# Design review: a minibinder against Cas7/Csd2

The target was the bacterial type I-C CRISPR-associated protein Cas7/Csd2: MTTIKNRYDFVFLFDVKDGNPNGDPDFDNMPRTDEETNHGLVTDVCIKRKIRNYVQLLKGLKSPYDIFIREGNVLNTIIDGKRAETDKKEEDEKKAVKLGRDEMCNQYFDIRTFGAVMSTSDMKADDDSSEEKAEEGGKGKKSKKKDSKKKIKGLSVVRGPVQLTFARSIDPVDAKSHSLTRCCVTTKDENKNGHTNTIGNKNTVSYGLYRMHGFISATDAAKTRFSEEDKEILFNAIINAFENDHAAARGEMNPRALIVFKHESPLGNARAGQLFDLIQVNKKEGVEFPRSFGDYKVTSKEEIEAVLKNRFPNVTVKELI

The starting design was a 63-residue minibinder: NKLKEKARKEYRKFMKELEKIFYKIMKKLEKEGDYEDLEMLKQQYEEYKEMYHELFMELMERL

Backbone model:
Amino acid sequence: MTTIKNRYDFVFLFDVKDGNPNGDPDFDNMPRTDEETNHGLVTDVCIKRKIRNYVQLLKGLKSPYDIFIREGNVLNTIIDGKRAETDKKEEDEKKAVKLGRDEMCNQYFDIRTFGAVMSTSDMKADDDSSEEKAEEGGKGKKSKKKDSKKKIKGLSVVRGPVQLTFARSIDPVDAKSHSLTRCCVTTKDENKNGHTNTIGNKNTVSYGLYRMHGFISATDAAKTRFSEEDKEILFNAIINAFENDHAAARGEMNPRALIVFKHESPLGNARAGQLFDLIQVNKKEGVEFPRSFGDYKVTSKEEIEAVLKNRFPNVTVKELI
Amino acid sequence: NKLKEKARKEYRKFMKELEKIFYKIMKKLEKEGDYEDLEMLKQQYEEYKEMYHELFMELMERL
């Protein structure tokens, strides 16, 4: 497995037809939108969750493709303050199974890819002599106090090489709530619960084509050992994000384009914004209300390559779909 | 219907507890000036919220 040595920038297009790509729990699970412009939004967090879910299905939660951010791990990921108070023996057992920072990156695909905040109960001690001396060091011989920059006790942080933006629809979307209430009433106590009769609402976007950008840092990949194989898994997870998503009941979602720029140098050969601007996604002439991907024109690979050859000769492009 | 109400109550209770835990740690990072770590923790909190919201919505569809 070979750690990547190149920087990558990529553009992902996907669309939604009669579905809810990312509901907002603070607004009754309505599709997220920019309220000033009515453009649809899908958070980077939502896309990362779909990536994690796909890798979990594909690899079965087995090292080196385990998933750290999942239901069973939430308390281990957070500072274990209140939980740590509950059982001292349990903490000693956790120390016995803790993994070091590098071992966490090696075991967990999502840590190696996106990074994580971890408690020391999730990690093996990095320094086998320092912590033993720290326990005895309460006596004041602090000369061996290794300020290996623990910013806060009980936390360790890994920065991942992959960054995603929000996905934003090309044009404004029509987001609607379809009430499914037949049981709008028990008149008693519904107001007391502070809730409402929003039970059973189905919230959908009629149609939206969304655009997301991504970045893969070669220098951060070196730190986590993010590999060429990991990159291929990442891109496959992005492409297949919707196929096994339980959100399939939320309408139809399809990948439409994944365009990847590879820089020869680790720090890059062009500004990402200049590369992204090469890809224009516009409604075709005469289309007022886009209803399908066919209503859009996307810059062709040949057009992109022509510009790259002239302006950015050390950047290549692939269309993965 | 009563199962849906019970599930919603448990979800809200759990999400409030999650918020308390994360908020406590975020305040500590903020006081110590660890702003890069604070941003990563905020992101991770959002990741857990998204995961649990997704699971809750799936449960509600089955009920």

All structures and binding outcomes described here were predicted by computation, and none was measured.

The site combined a charged helical stretch of the target, from Asp44 to Asn53, with loops carrying the hydrophobic Ile69, Val117 and Val157. The binder's second helix lay across these features and made most of the starting contacts. Each variant was compared with the parent sequence, meaning the best design at that point.

## The Arg49 and Ile69 surface of the target

Lys28Ala + Lys31Glu + Met51Leu was superior by the score and became the parent sequence. Binder Met51 had rested against target Arg49, Arg70 and Glu71. In a shifted pose, leucine kept both arginines and exchanged Glu71 for Ile69, a more natural partner for a hydrocarbon side chain. Binder Ala28 settled against target Ile152, which the lysine had only grazed, while position 31 had no lasting contact in either form. Better hydrophobic packing may explain the gain, but no single substitution can be credited.

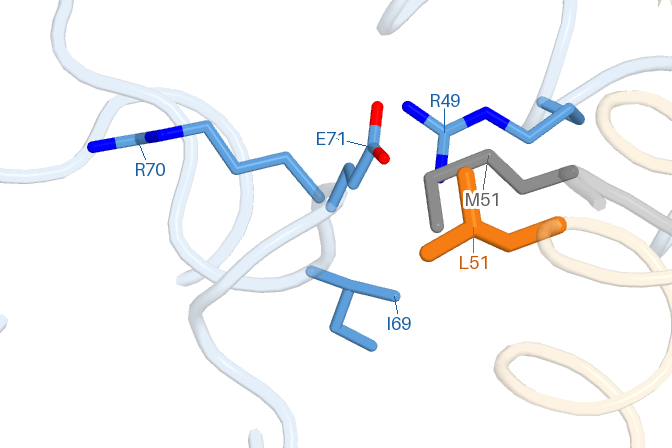
Met51Leu, with the old side chain in gray, the new one in orange, and target Arg49, Ile69, Arg70 and Glu71 in blue. Dashes in these pictures mark polar contacts in a single prediction; the text follows the consensus of the predictions, so the two can differ.

Gln43His + Leu51Val + His53Asp came out about level with the parent sequence, which was retained. Binder His43 preserved the hydrogen bond to target Asp44, and Asp53 stayed against target Pro25. Valine kept the leucine's partners and added target Glu71, suggesting that a smaller hydrophobic residue could do similar work at position 51.

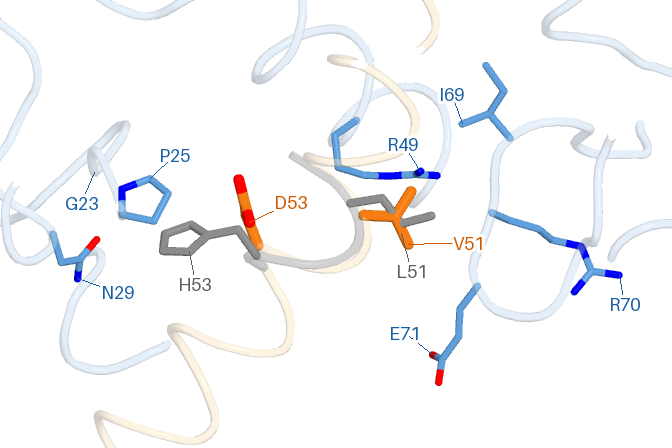
Leu51Val and His53Asp, with target Pro25, Asn29, Arg49, Ile69, Arg70 and Glu71.

Leu51Lys alone was far inferior by the score. The leucine had nestled among target Arg49, Ile69 and Arg70, whereas the lysine variant could not be placed reliably on the target. A positive charge between two arginines and a hydrophobic side chain would probably be unfavorable, though that inference rests on the parent's pose.

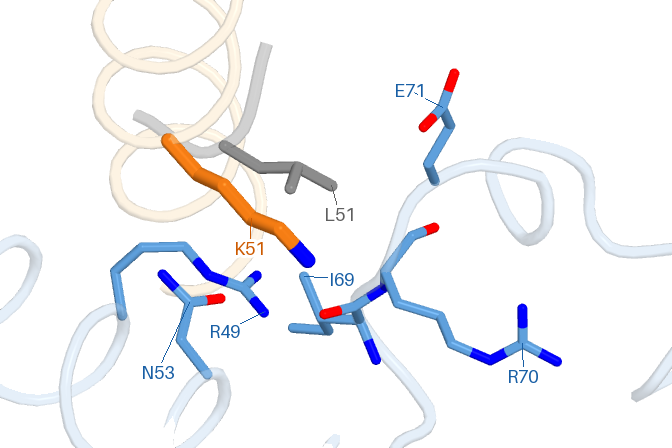
Leu51Lys laid onto the earlier design's pose, with target Arg49, Asn53, Ile69, Arg70 and Glu71.

## The binder's first helix and the target's loops

For Lys24Ala + Leu29Val + Met40Gln, the result was far inferior by the score. Binder positions 24 and 29, both shortened, gave up their packing against target Met123 and Ile152 respectively, and binder Ala28 lost Ile152 too. Binder Met40 had spanned target Val117 and Val157, but the polar glutamine kept only Val117. Losing nonpolar contact on both helices plausibly caused the drop, although each substitution's share is unknown.

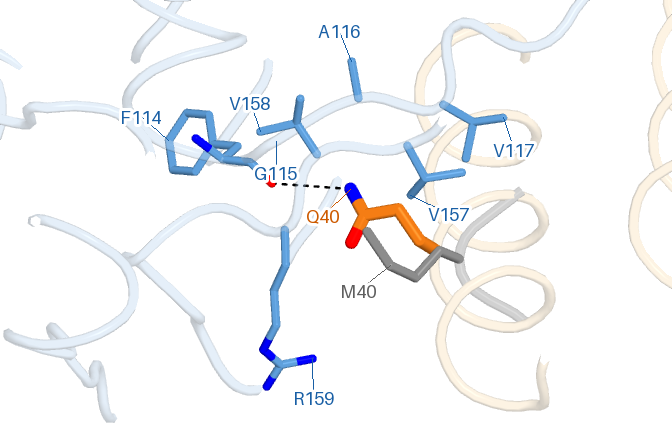
Met40Gln, with target Ala116, Val117, Val157 and Arg159.

Phe14Ile proved superior by the score and was carried into the parent sequence. Neither side chain made steady contact with the target, and the only change at the interface was that binder Gln44 left target Ile69. The contacts do not explain the gain; an effect on packing within the binder is one possibility.

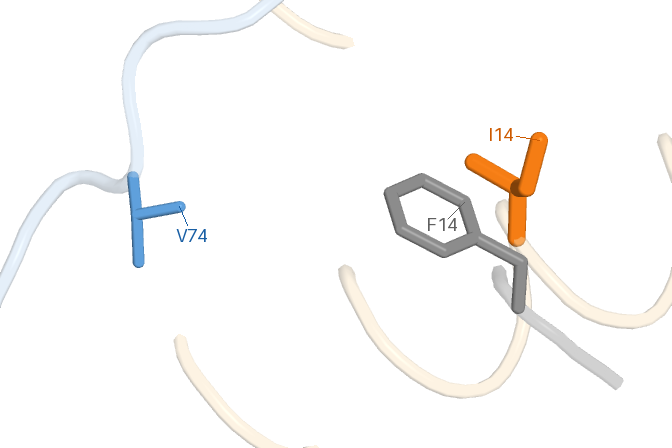
Phe14Ile, with target Val74.

## The target's charged helix and surrounding loops

By the score, Glu47Trp + His53Phe + Glu58Gln was far inferior. Binder Glu47 had formed salt bridges with target Lys48 and Arg52. Tryptophan lay against those residues and reached target Phe114, but could not balance their charge. Binder Gln43 also lost its hydrogen bond to target Asp44, and binder Ile25 left target Ser119. Position 53 still met target Pro25 and position 58 remained unengaged, so the lost salt bridges are the likeliest cause, though they were not tested separately.

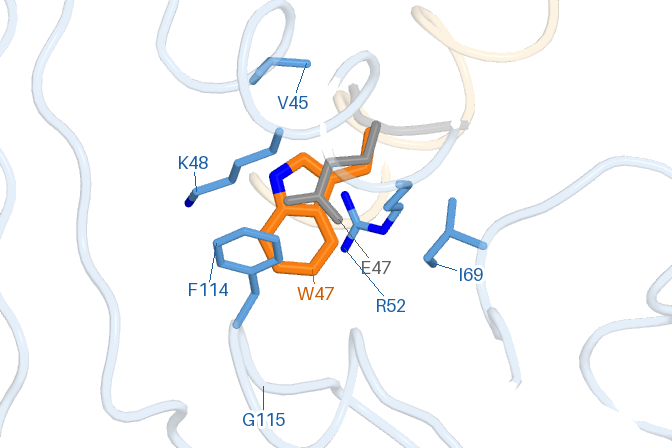
Glu47Trp, with target Val45, Lys48, Arg52, Ile69 and Phe114.

Leu41Ile gave a variant inferior by the score. Both isomers touched target Val117, but binder Ile25 came away from target Ser119 and Thr120, and binder Glu47 lost its salt bridge to target Lys48. New contacts, including binder Leu29 with target Leu155, apparently did not compensate. Branching nearer the backbone may have altered how the helix sat.

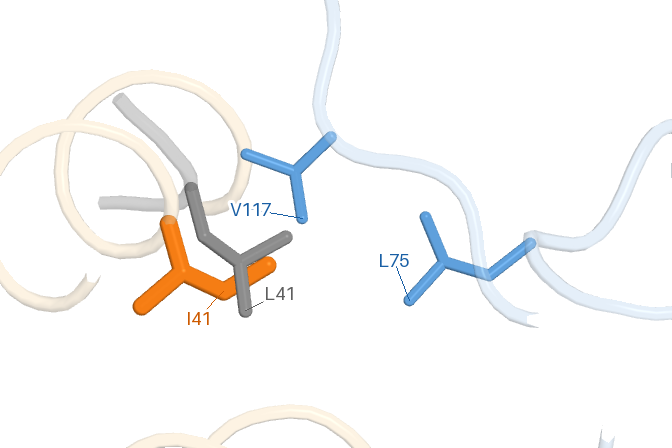
Leu41Ile, with target Leu75 and Val117.

Ala28Lys + His53Asn + Glu61Asp was also inferior by the score. Restoring lysine at binder position 28 removed the contact with target Ile152, while binder Asn53 kept target Pro25. Binder Glu61 had lain against target Ala247 and Ala248 and hydrogen-bonded to the backbone of Ala248 and Ala249. Aspartate, one carbon shorter, retained only the bond to Ala248. Either loss could have mattered, as could binder Ile25 again leaving target Ser119 and Thr120.

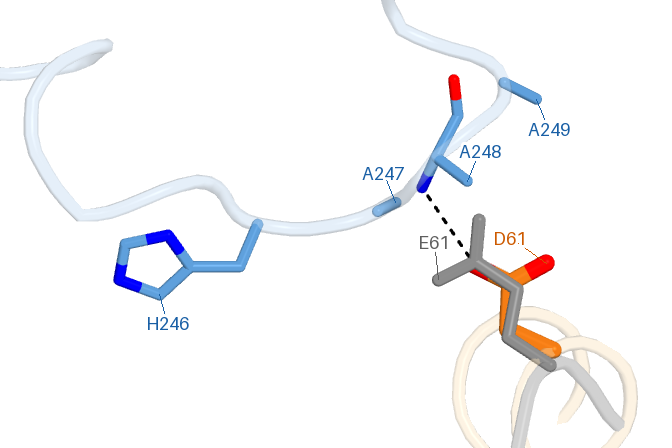
Glu61Asp, with target His246, Ala247, Ala248 and Ala249.

## The rim of the site and the Ile69 patch

Lys27Arg left the score essentially unchanged and was not adopted. The binder's lysine had leaned on target Met123, whereas arginine only brushed target Asp128. That Met123 contact therefore seemed dispensable, at least with the positive charge preserved.

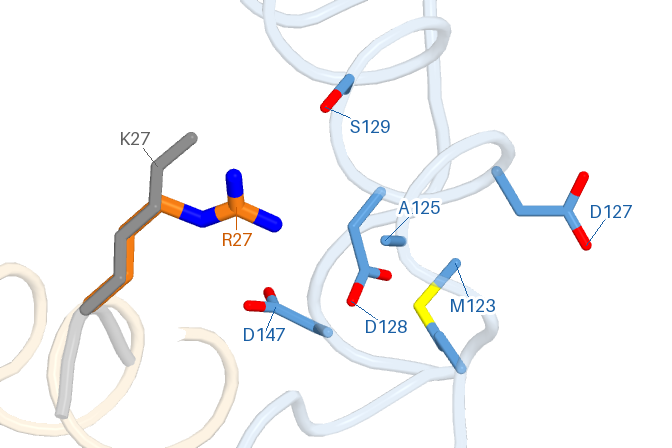
Lys27Arg, with target Met123, Asp127 and Asp128.

Asp37Asn + Tyr48Phe + Glu61Ile was inferior to the parent sequence by the score. Binder Asn37 still met target Val157, and Phe48 kept target Ile69 while adding Val74. Binder Ile61, whose side chain cannot form hydrogen bonds, lost the links to the target backbone and merely skimmed Ala247. The pose shifted, separating binder Ile25 from target Ser119 and Thr120, and binder Glu47 from target Ile69. Position 61 is a reasonable suspect, but it was not changed alone.

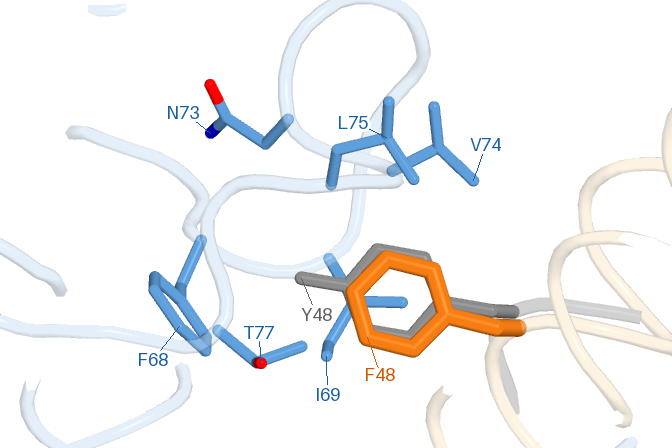
Tyr48Phe, with target Phe68, Ile69, Val74 and Leu75.

With Arg8Lys the score was about the same, and the parent sequence stood. The binder's arginine had only a glancing contact with target Ile199, and lysine had no persistent one, so little appeared to be at stake. Binder Ala28 picked up target Lys151 without evident benefit.

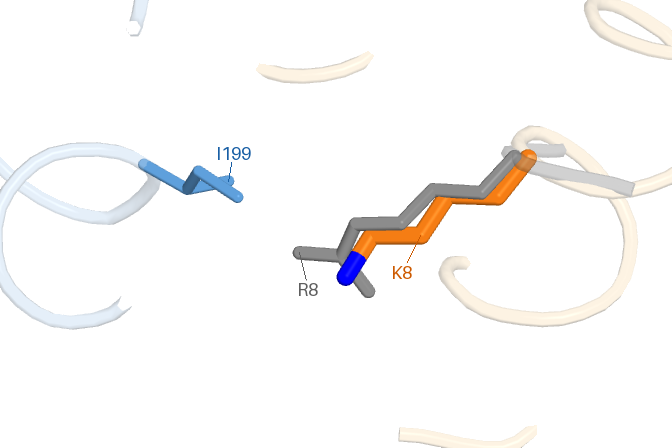
Arg8Lys, with target Ile199.

Glu31His + Glu54Gln + Glu58Trp turned out inferior by the score. Binder Glu54 had sat near the like-charged target Asp245, but it also had a hydrogen bond to target Asn53 and a salt bridge to target Arg250. Glutamine removed the repulsion along with both favorable interactions and rested on target Ala247. Binder Trp58 reached target His246, while His31 found no stable partner. The pose moved, and binder Ala28 and Leu29 both lost target Ile152. Together these losses probably outweighed the new packing.

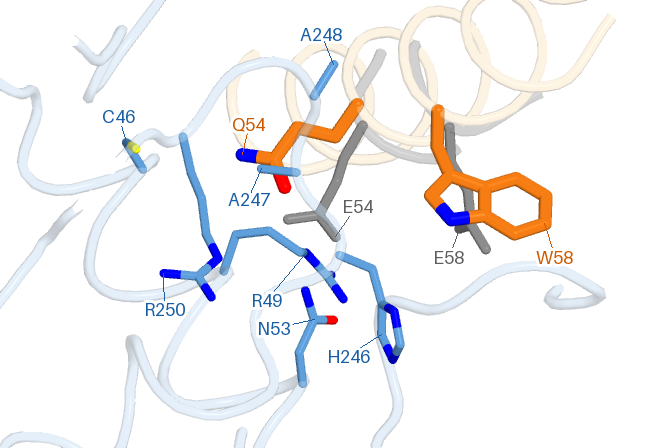
Glu54Gln and Glu58Trp, with target Asn53, His246, Ala247 and Arg250.

On its own, Tyr48Leu was inferior by the score. Leucine kept target Ile69 and added Leu75, and binder Gln44 regained Ile69, so the contacts offer no clear explanation. The aromatic ring may have filled the space or supported the binder's fold better.

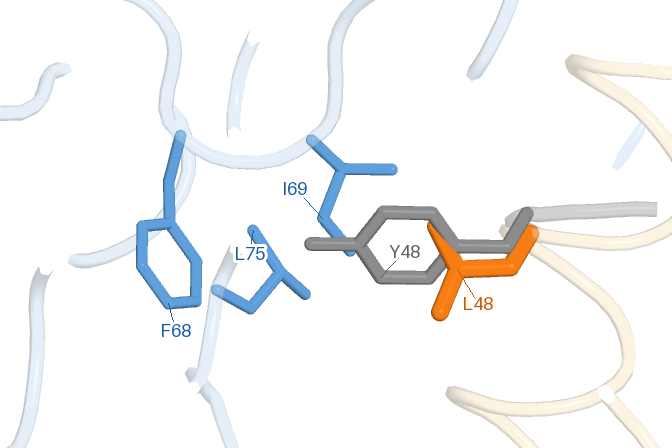
Tyr48Leu, with target Phe68, Ile69 and Leu75.

Asp37Thr roughly matched the parent sequence by the score and was not kept. Threonine maintained the contact with target Val157 and added Val117. Its methyl group would be expected to suit those valines, yet it brought no clear advantage.

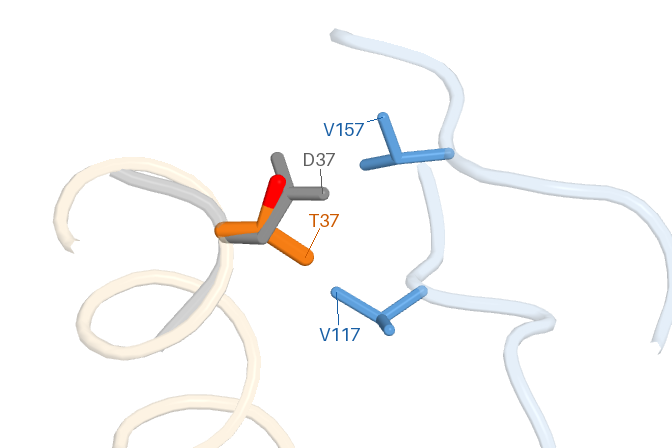
Asp37Thr, with target Val117 and Val157.

## The whole interface

The best design overall carried Lys28Ala + Lys31Glu + Met51Leu together with Phe14Ile. It was superior to the starting design by the score, and its interface was predicted with confidence.

Its sequence was: NKLKEKARKEYRKIMKELEKIFYKIMKALEEEGDYEDLEMLKQQYEEYKELYHELFMELMERL

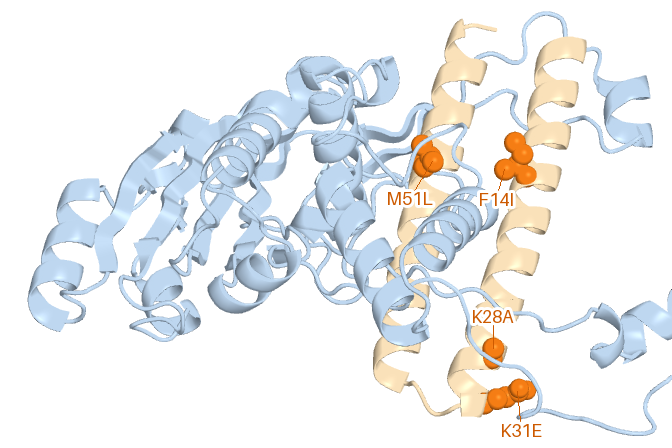
The whole final complex, with the target in pale blue, the binder in pale orange, and side chains that differ from the start as orange spheres.

The predictions favored a second helix that combines hydrophobic packing with well-placed acidic residues. Binder position 51 suited an aliphatic side chain such as leucine against target Arg49, Ile69 and Arg70. Tyrosine was preferred to leucine at position 48, and leucine to isoleucine at 41, while binder Met40 covered target Val117 and Val157.

Glutamates appeared worth keeping at binder position 47 for target Lys48 and Arg52, at 54 for target Asn53 and Arg250, and at 61 for the target backbone at Ala248 and Ala249. The evidence for these, as for Met40, came from combined substitutions. Binder Glu36 paired with target Arg159, and binder Gln44 bonded to the backbone of target Val117, but neither was varied.

On the first helix, the predictions favored isoleucine over phenylalanine at position 14, a small residue at 28 beside Leu29 to meet target Ile152, and a pose holding binder Ile25 against target Ser119 and Thr120. Binder positions 8, 27 and 37 tolerated the modest single substitutions tried. The predictions argued against a positive charge at position 51 and, less directly, against shortening or neutralizing the anchoring glutamates or trimming the nonpolar side chains that reach the target's loops.